Biochemist: How does a binder grip a surface where small nonpolar patches lie among charged side chains? That is the problem on the cobalamin biosynthesis protein CbiX from a Pseudomonadota bacterium.

The target is: MDALLLVAHGSRHPGSSDEIRALAAKIAQTPGHQFDWVDYAFLEITEPSISEGVLGCVRKGAKHITVLPYFLATGRHVNVDIPTELEKARQEYPQVRITSTPYLGAAKEIPDILARLSQEAT

The starting minibinder is: QYQEVYVPIFARRRFSRRALRRARRLLRRAAREYRGRFRAREVFYVPKYNLFMAVLEVPAEEVVSEEAQEEIQRIRRELARLLRRVR

The two are predicted to dock like this:
Amino acid sequence: MDALLLVAHGSRHPGSSDEIRALAAKIAQTPGHQFDWVDYAFLEITEPSISEGVLGCVRKGAKHITVLPYFLATGRHVNVDIPTELEKARQEYPQVRITSTPYLGAAKEIPDILARLSQEAT
Amino acid sequence: QYQEVYVPIFARRRFSRRALRRARRLLRRAAREYRGRFRAREVFYVPKYNLFMAVLEVPAEEVVSEEAQEEIQRIRRELARLLRRVR
């Protein structure tokens, strides 16, 4: 069983967190991806934490968890905090393979997405 | 064409500059051993987590391959063994 775990920063604003939850649900409904389970977690402030999100995937029977950092820019959270939390999880669940994608902002499609969004104002 | 890969190694001992220097040397040697395809970029200490962070540059087309991921984990294990021993 393969899980995707979308990881965002976390926010005190419920609307921001709700958007991440809705995005995970929408990804789960999108045809063509290879994941049996799609979930979310937050680095700070908001539940579930990364540790809780990983546990949730393990409880669903995940043998492989792919983590996708939902960040538009690089920085300490992407380069240090998330890799550290994932290494903690690897040590806690050595039977589960945990890998990470590049963060969202590093995707080659981002410039195209921005160009399309700019057309909505024109 | 290269992607940075951040590899955390939890410290078993308090930080020392000697441990950091030894880790940097090991990373440079180990990166060259994988057919010269990896580049050692940096090792730094992260006090918040009491860990050393090793940074590799890996060809973007290789970063998803199982062979490259296995080699990254071999390097992590070597660094972990070194850092358990250095005072």

Structural biologist: The binder's strands lie against a target helix bearing V80, T84 and E87, while its second helix reaches target E87 and R97. All structures and binding effects here come from computation, not measurement.

Biochemist: Taking that binder as the running best, should Y6Q/M53F be avoided?

Structural biologist: Yes, predicted binding drops sharply. Binder Y6 normally rests on target N79, and binder M53 on target V80. Losing one ring or crowding in another may spoil the fit, but the variant cannot be placed reliably.

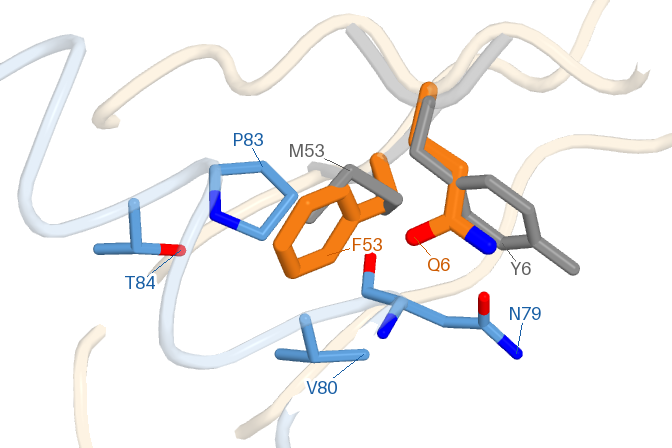
Y6Q/M53F overlaid on the earlier pose near target N79 and V80, with old side chains gray, new ones orange and target residues blue. The close-ups each come from a single predicted structure, whose polar contacts are dashed; the discussion ignores those that don't recur across predictions.

Biochemist: Is P8M/R76N an upgrade?

Structural biologist: No, a large predicted downgrade, with no dependable pose. Binder P8, in the first strand, nestles against target P83, T84 and E87, where methionine may be too long. Asparagine also cannot replace binder R76's salt bridge to target E87.

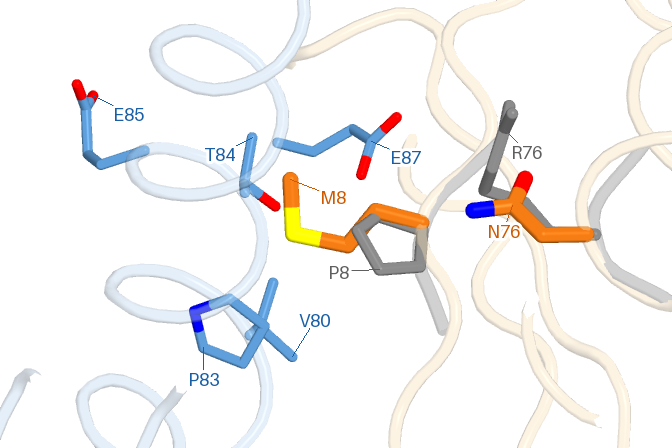
P8M/R76N overlaid on the earlier pose near target P83, T84 and E87.

Biochemist: Which binds more tightly, P8E/F44L or the running best?

Structural biologist: The running best, by a wide predicted margin. The variant's placement is uncertain, but glutamate could repel target E87, and leucine may cover target V80 less well than binder F44 does.

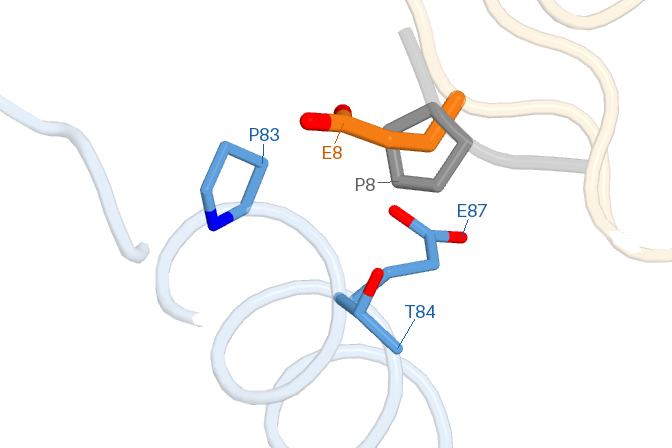
P8E overlaid on the earlier pose near target P83, T84 and E87.

Biochemist: What does Y49N/L51F do to affinity?

Structural biologist: It greatly reduces predicted affinity, leaving no clear binding mode. Binder Y49, in a loop, covers target V80, D81 and T84 and hydrogen-bonds to that aspartate. Asparagine probably cannot span this patch, while phenylalanine may crowd target T84, where binder L51 sits.

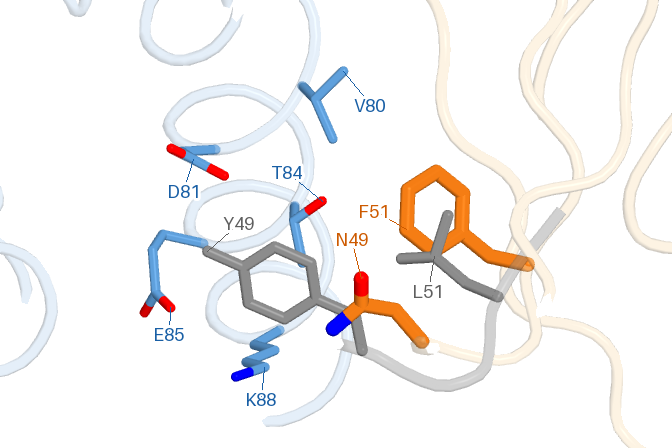
Y49N/L51F near target V80, D81 and T84.

Biochemist: Tighter or looser binding after P8W/V46L?

Structural biologist: Much looser in the prediction, and the pose is unresolved. Both substitutions add bulk where the binder already meets the target helix, proline around T84 and valine at V80, so crowding is plausible.

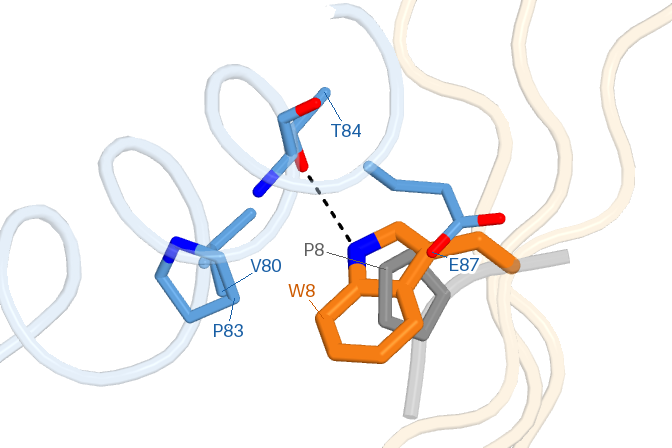
P8W near target P83, T84 and E87.

Biochemist: Should V64A/Q69E be avoided?

Structural biologist: No, it boosts predicted binding and becomes the running best. Neither original residue makes steady contact. Now binder E69, on the second helix, forms a salt bridge with target R97, which binder A64 just grazes. The charge pair is the likelier explanation, though the substitutions come together.

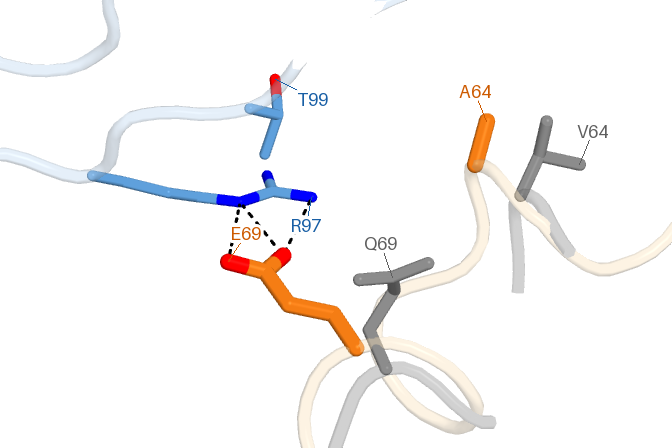
V64A/Q69E near target R97 and T99.

Biochemist: Is Q3Y/E33R an upgrade?

Structural biologist: More of a predicted sidegrade, so it is not kept. Binder Q3 only brushes target P102, whereas tyrosine lies against it and hydrogen-bonds to target A106's backbone. Binder V63 also meets that proline, but binder E69 loses its packing against target R97, perhaps offsetting the gains. Binder position 33 makes no steady contact either way.

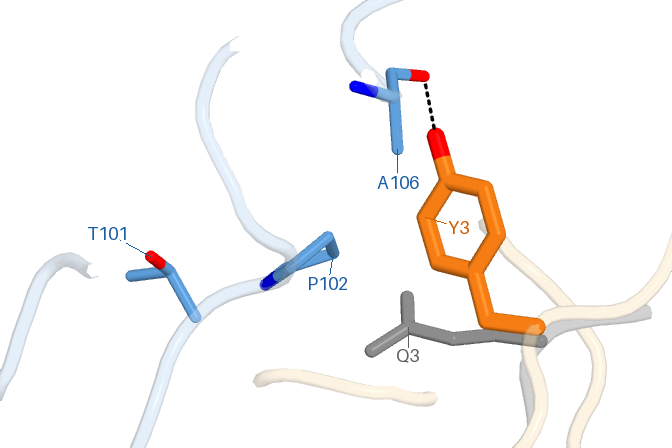
Q3Y near target P102 and A106.

Biochemist: Compare Q3Y/L51A with the running best: which binds more tightly?

Structural biologist: The variant is predicted to, and both substitutions carry forward. Binder Y3 and V63 settle on target P102, while binder R12 and Q73 gain hydrogen bonds to target Q91 and E87, respectively. Binder position 51 releases target T84, and binder M53 releases target V80. Trimming the leucine may let the binder reseat, though that is an inference.

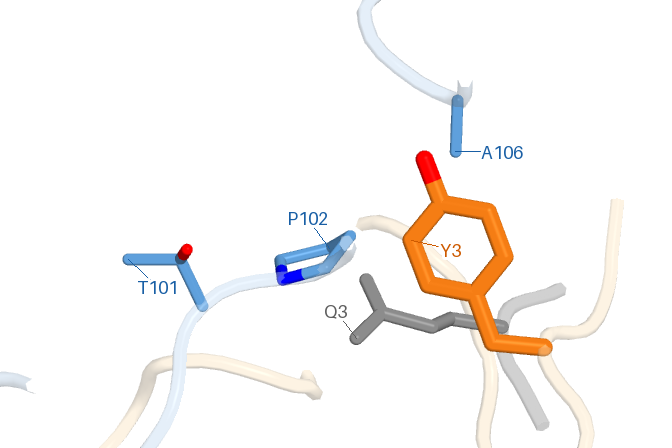
Q3Y beside target T101, P102 and A106.

Biochemist: What does P8T/K48Y do to affinity?

Structural biologist: Predicted affinity falls steeply, and no trustworthy pose emerges. Tyrosine removes the charge that pairs binder K48 with target D81, and threonine may fit the target helix less snugly than proline. Every variant replacing binder P8 so far fares badly, although each carries another substitution.

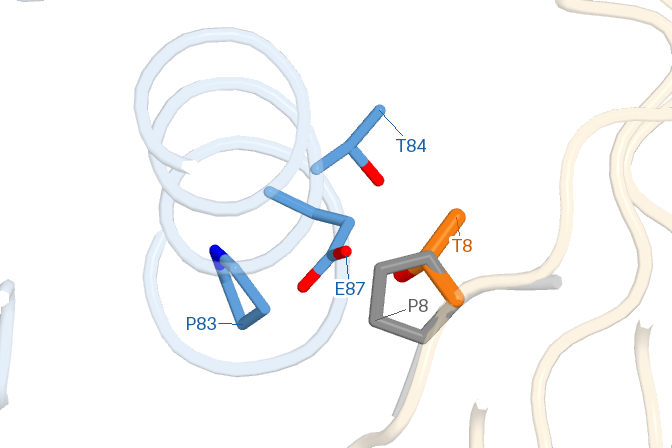
P8T overlaid on the earlier pose near target P83, T84 and E87.

Biochemist: Tighter or looser after Y49D/R76L?

Structural biologist: Far looser, the prediction says, without settling on a pose. Aspartate would replace the ring beside target D81 with a like charge, and leucine cannot form a salt bridge to target E87. Both seem ill suited to this acidic helix.

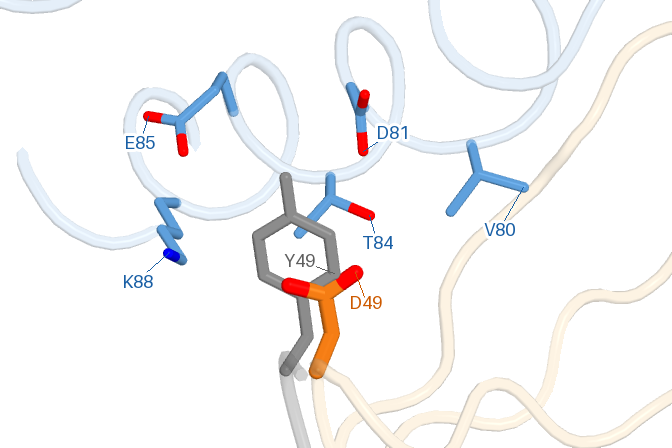
Y49D near target V80, D81 and T84.

Biochemist: Should Y6F/E69R be avoided?

Structural biologist: Yes, modelled binding drops. Binder F6 still rests on target N79. In the running best, binder E69 now pairs with target R90 and touches target T99. Arginine keeps the threonine contact but loses the bridge and brings positive charge near target R97, suggesting repulsion. The contacts recently gained by binder R12, V63 and Q73 also disappear.

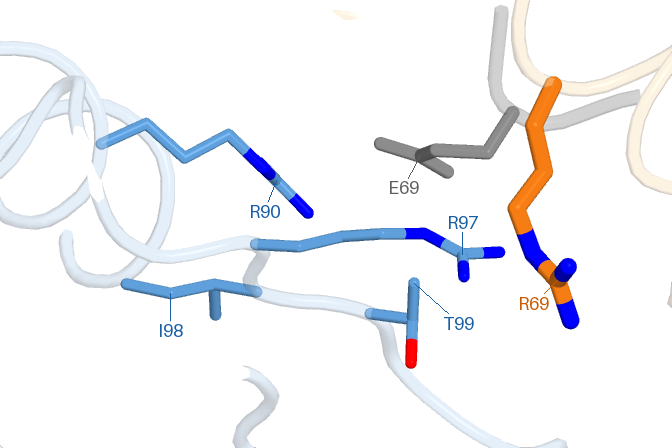
E69R near target R90, R97 and T99.

Biochemist: Is A19N/A60E an upgrade?

Structural biologist: Yes, a predicted upgrade, and the new running best. Neither position, in the first helix and a loop respectively, steadily touches the target before or after. Binder Y3 gains packing against target Y103 and a hydrogen bond to its backbone, but the contacts do not explain how the substitutions bring this about.

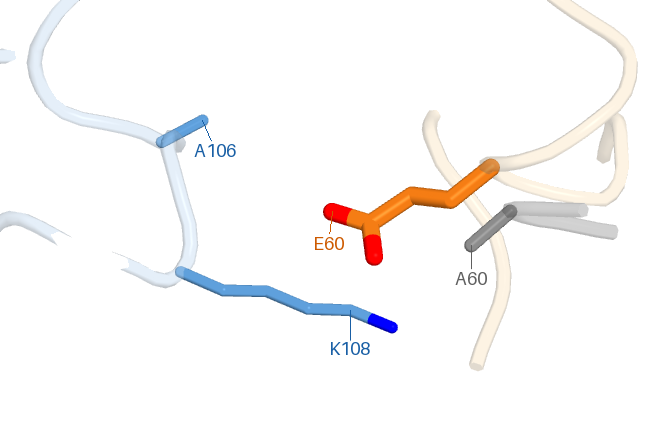
A60E near target A106 and K108.

Biochemist: Which binds more tightly, K48N/V63N or the running best?

Structural biologist: The running best is expected to, by far. The variant has no reliable placement. Its asparagines remove the charge facing target D81 and the nonpolar side chain against target P102, and either loss could matter.

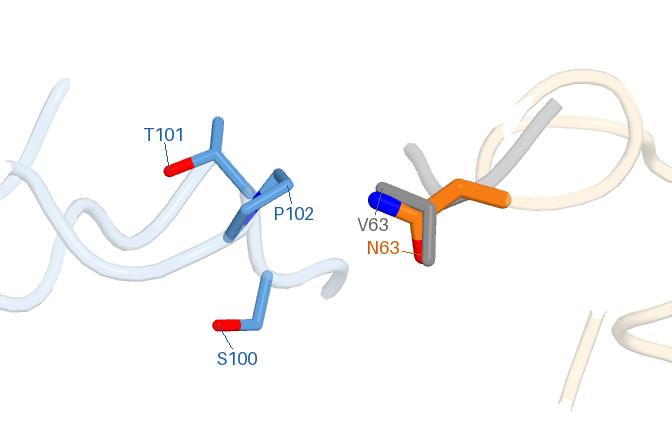
V63N overlaid on the earlier pose near target S100, T101 and P102.

Biochemist: What does A31L/E78R do to affinity?

Structural biologist: It leaves predicted affinity about the same, so the running best stands. Both binder positions are helical and lack steady target contacts before or after. Binder E69 switches its salt bridge from target R90 to R97, possibly an even trade.

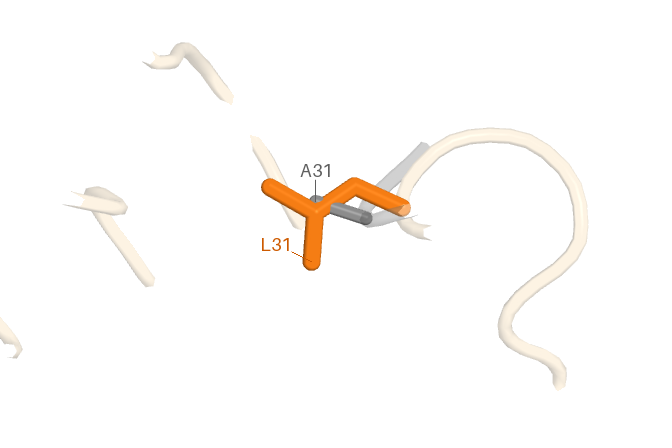
A31L, with no target residue close enough to draw.

Biochemist: Tighter or looser after E4P/R13G?

Structural biologist: Much looser, as modelled, although neither position holds the target directly. Binder R12 and Q73 lose their hydrogen bonds, while binder E69 again shifts to target R97 and binder M53 regains target V80. Proline in the first strand or flexible glycine in the following loop may disturb the backbone that presents the contacting residues.

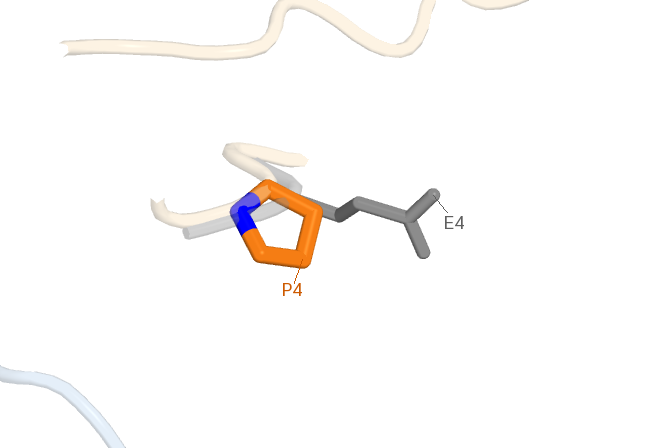
E4P, with no target residue near enough to show.

Biochemist: Should V63N/Q73I be avoided?

Structural biologist: Yes, computed binding falls a long way. Asparagine only skims target P102, where valine sits closely, and isoleucine cannot keep glutamine's hydrogen bond to target E87. Binder Y3 also loses hold of target Y103. Each substitution appears to mismatch its partner's polarity.

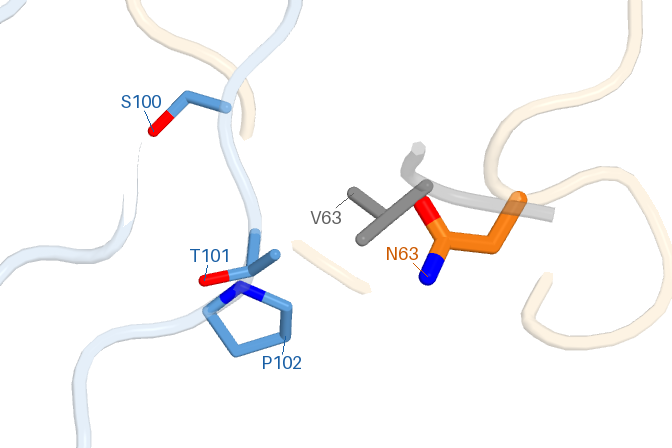
V63N near target S100, T101 and P102.

Biochemist: Is Y3F/E60I an upgrade?

Structural biologist: No, a predicted sidegrade, and it is not carried forward. Phenylalanine still covers target P102 and Y103 but lacks the backbone hydrogen bond. Binder I60 now meets target P102, and binder E70 pairs with target R97, which may compensate.

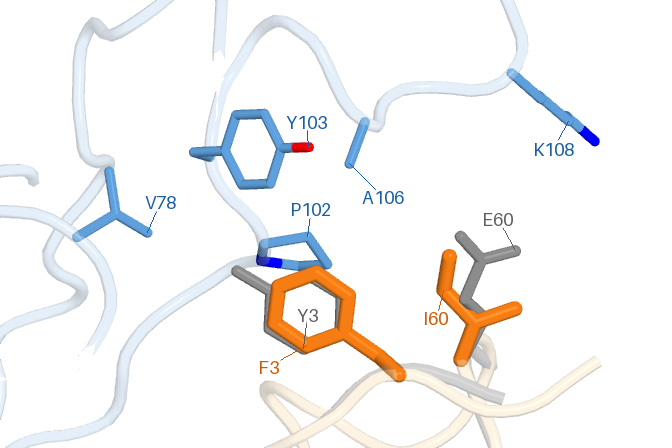
Y3F/E60I near target P102 and Y103.

Biochemist: Compare Y3W/Y49Q with the running best: which binds more tightly?

Structural biologist: The running best, with a large predicted advantage. Tryptophan retains packing against target P102 and Y103 and reaches A106, though without the backbone hydrogen bond. Glutamine still hydrogen-bonds to target D81 and touches T84, but leaves target V80, and binder K48 and E69 lose their salt bridges. This suggests that binder Y49 offers more than a hydrogen bond, although tryptophan may share the blame.

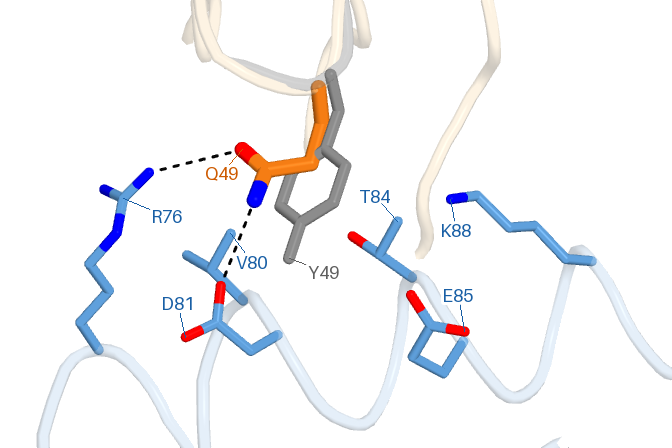
Y49Q near target V80, D81 and T84.

Biochemist: Which design comes out best overall?

Structural biologist: The one carrying Q3Y/A19N/L51A/A60E/V64A/Q69E. It is predicted to bind far better than the start, with a confidently modelled interface.

Its sequence is: QYYEVYVPIFARRRFSRRNLRRARRLLRRAAREYRGRFRAREVFYVPKYNAFMAVLEVPEEEVASEEAEEEIQRIRRELARLLRRVR

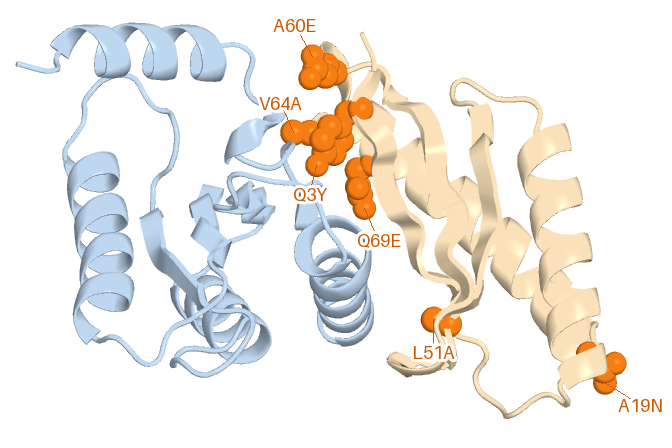
The final complex, with the target pale blue, the binder pale orange and side chains that differ from the start as orange spheres.

Biochemist: So what does this target want from a binder?

Structural biologist: The predictions favor close packing along the target helix from N79 to Q91, supplied by the binder's compact P8, nonpolar V46 and aromatic Y6, F10, F44 and Y49. A second patch, around target P102 and Y103, suits an aromatic ring at binder position 3 and a nonpolar side chain at 63.

Around these patches, they favor complementary charges: binder K48 and R76 against target D81 and E87, and binder E66 and E69 against target R97 and R90. Binder R12 and Q73 add hydrogen bonds to target Q91 and E87.

Because the substitutions come in pairs, individual roles remain inferences. Still, the predictions argue against enlarging binder P8, removing the ring at 49, making 63 polar, reversing the charge at 69, neutralizing 48 or 76, or disturbing the backbone in and just after the first strand.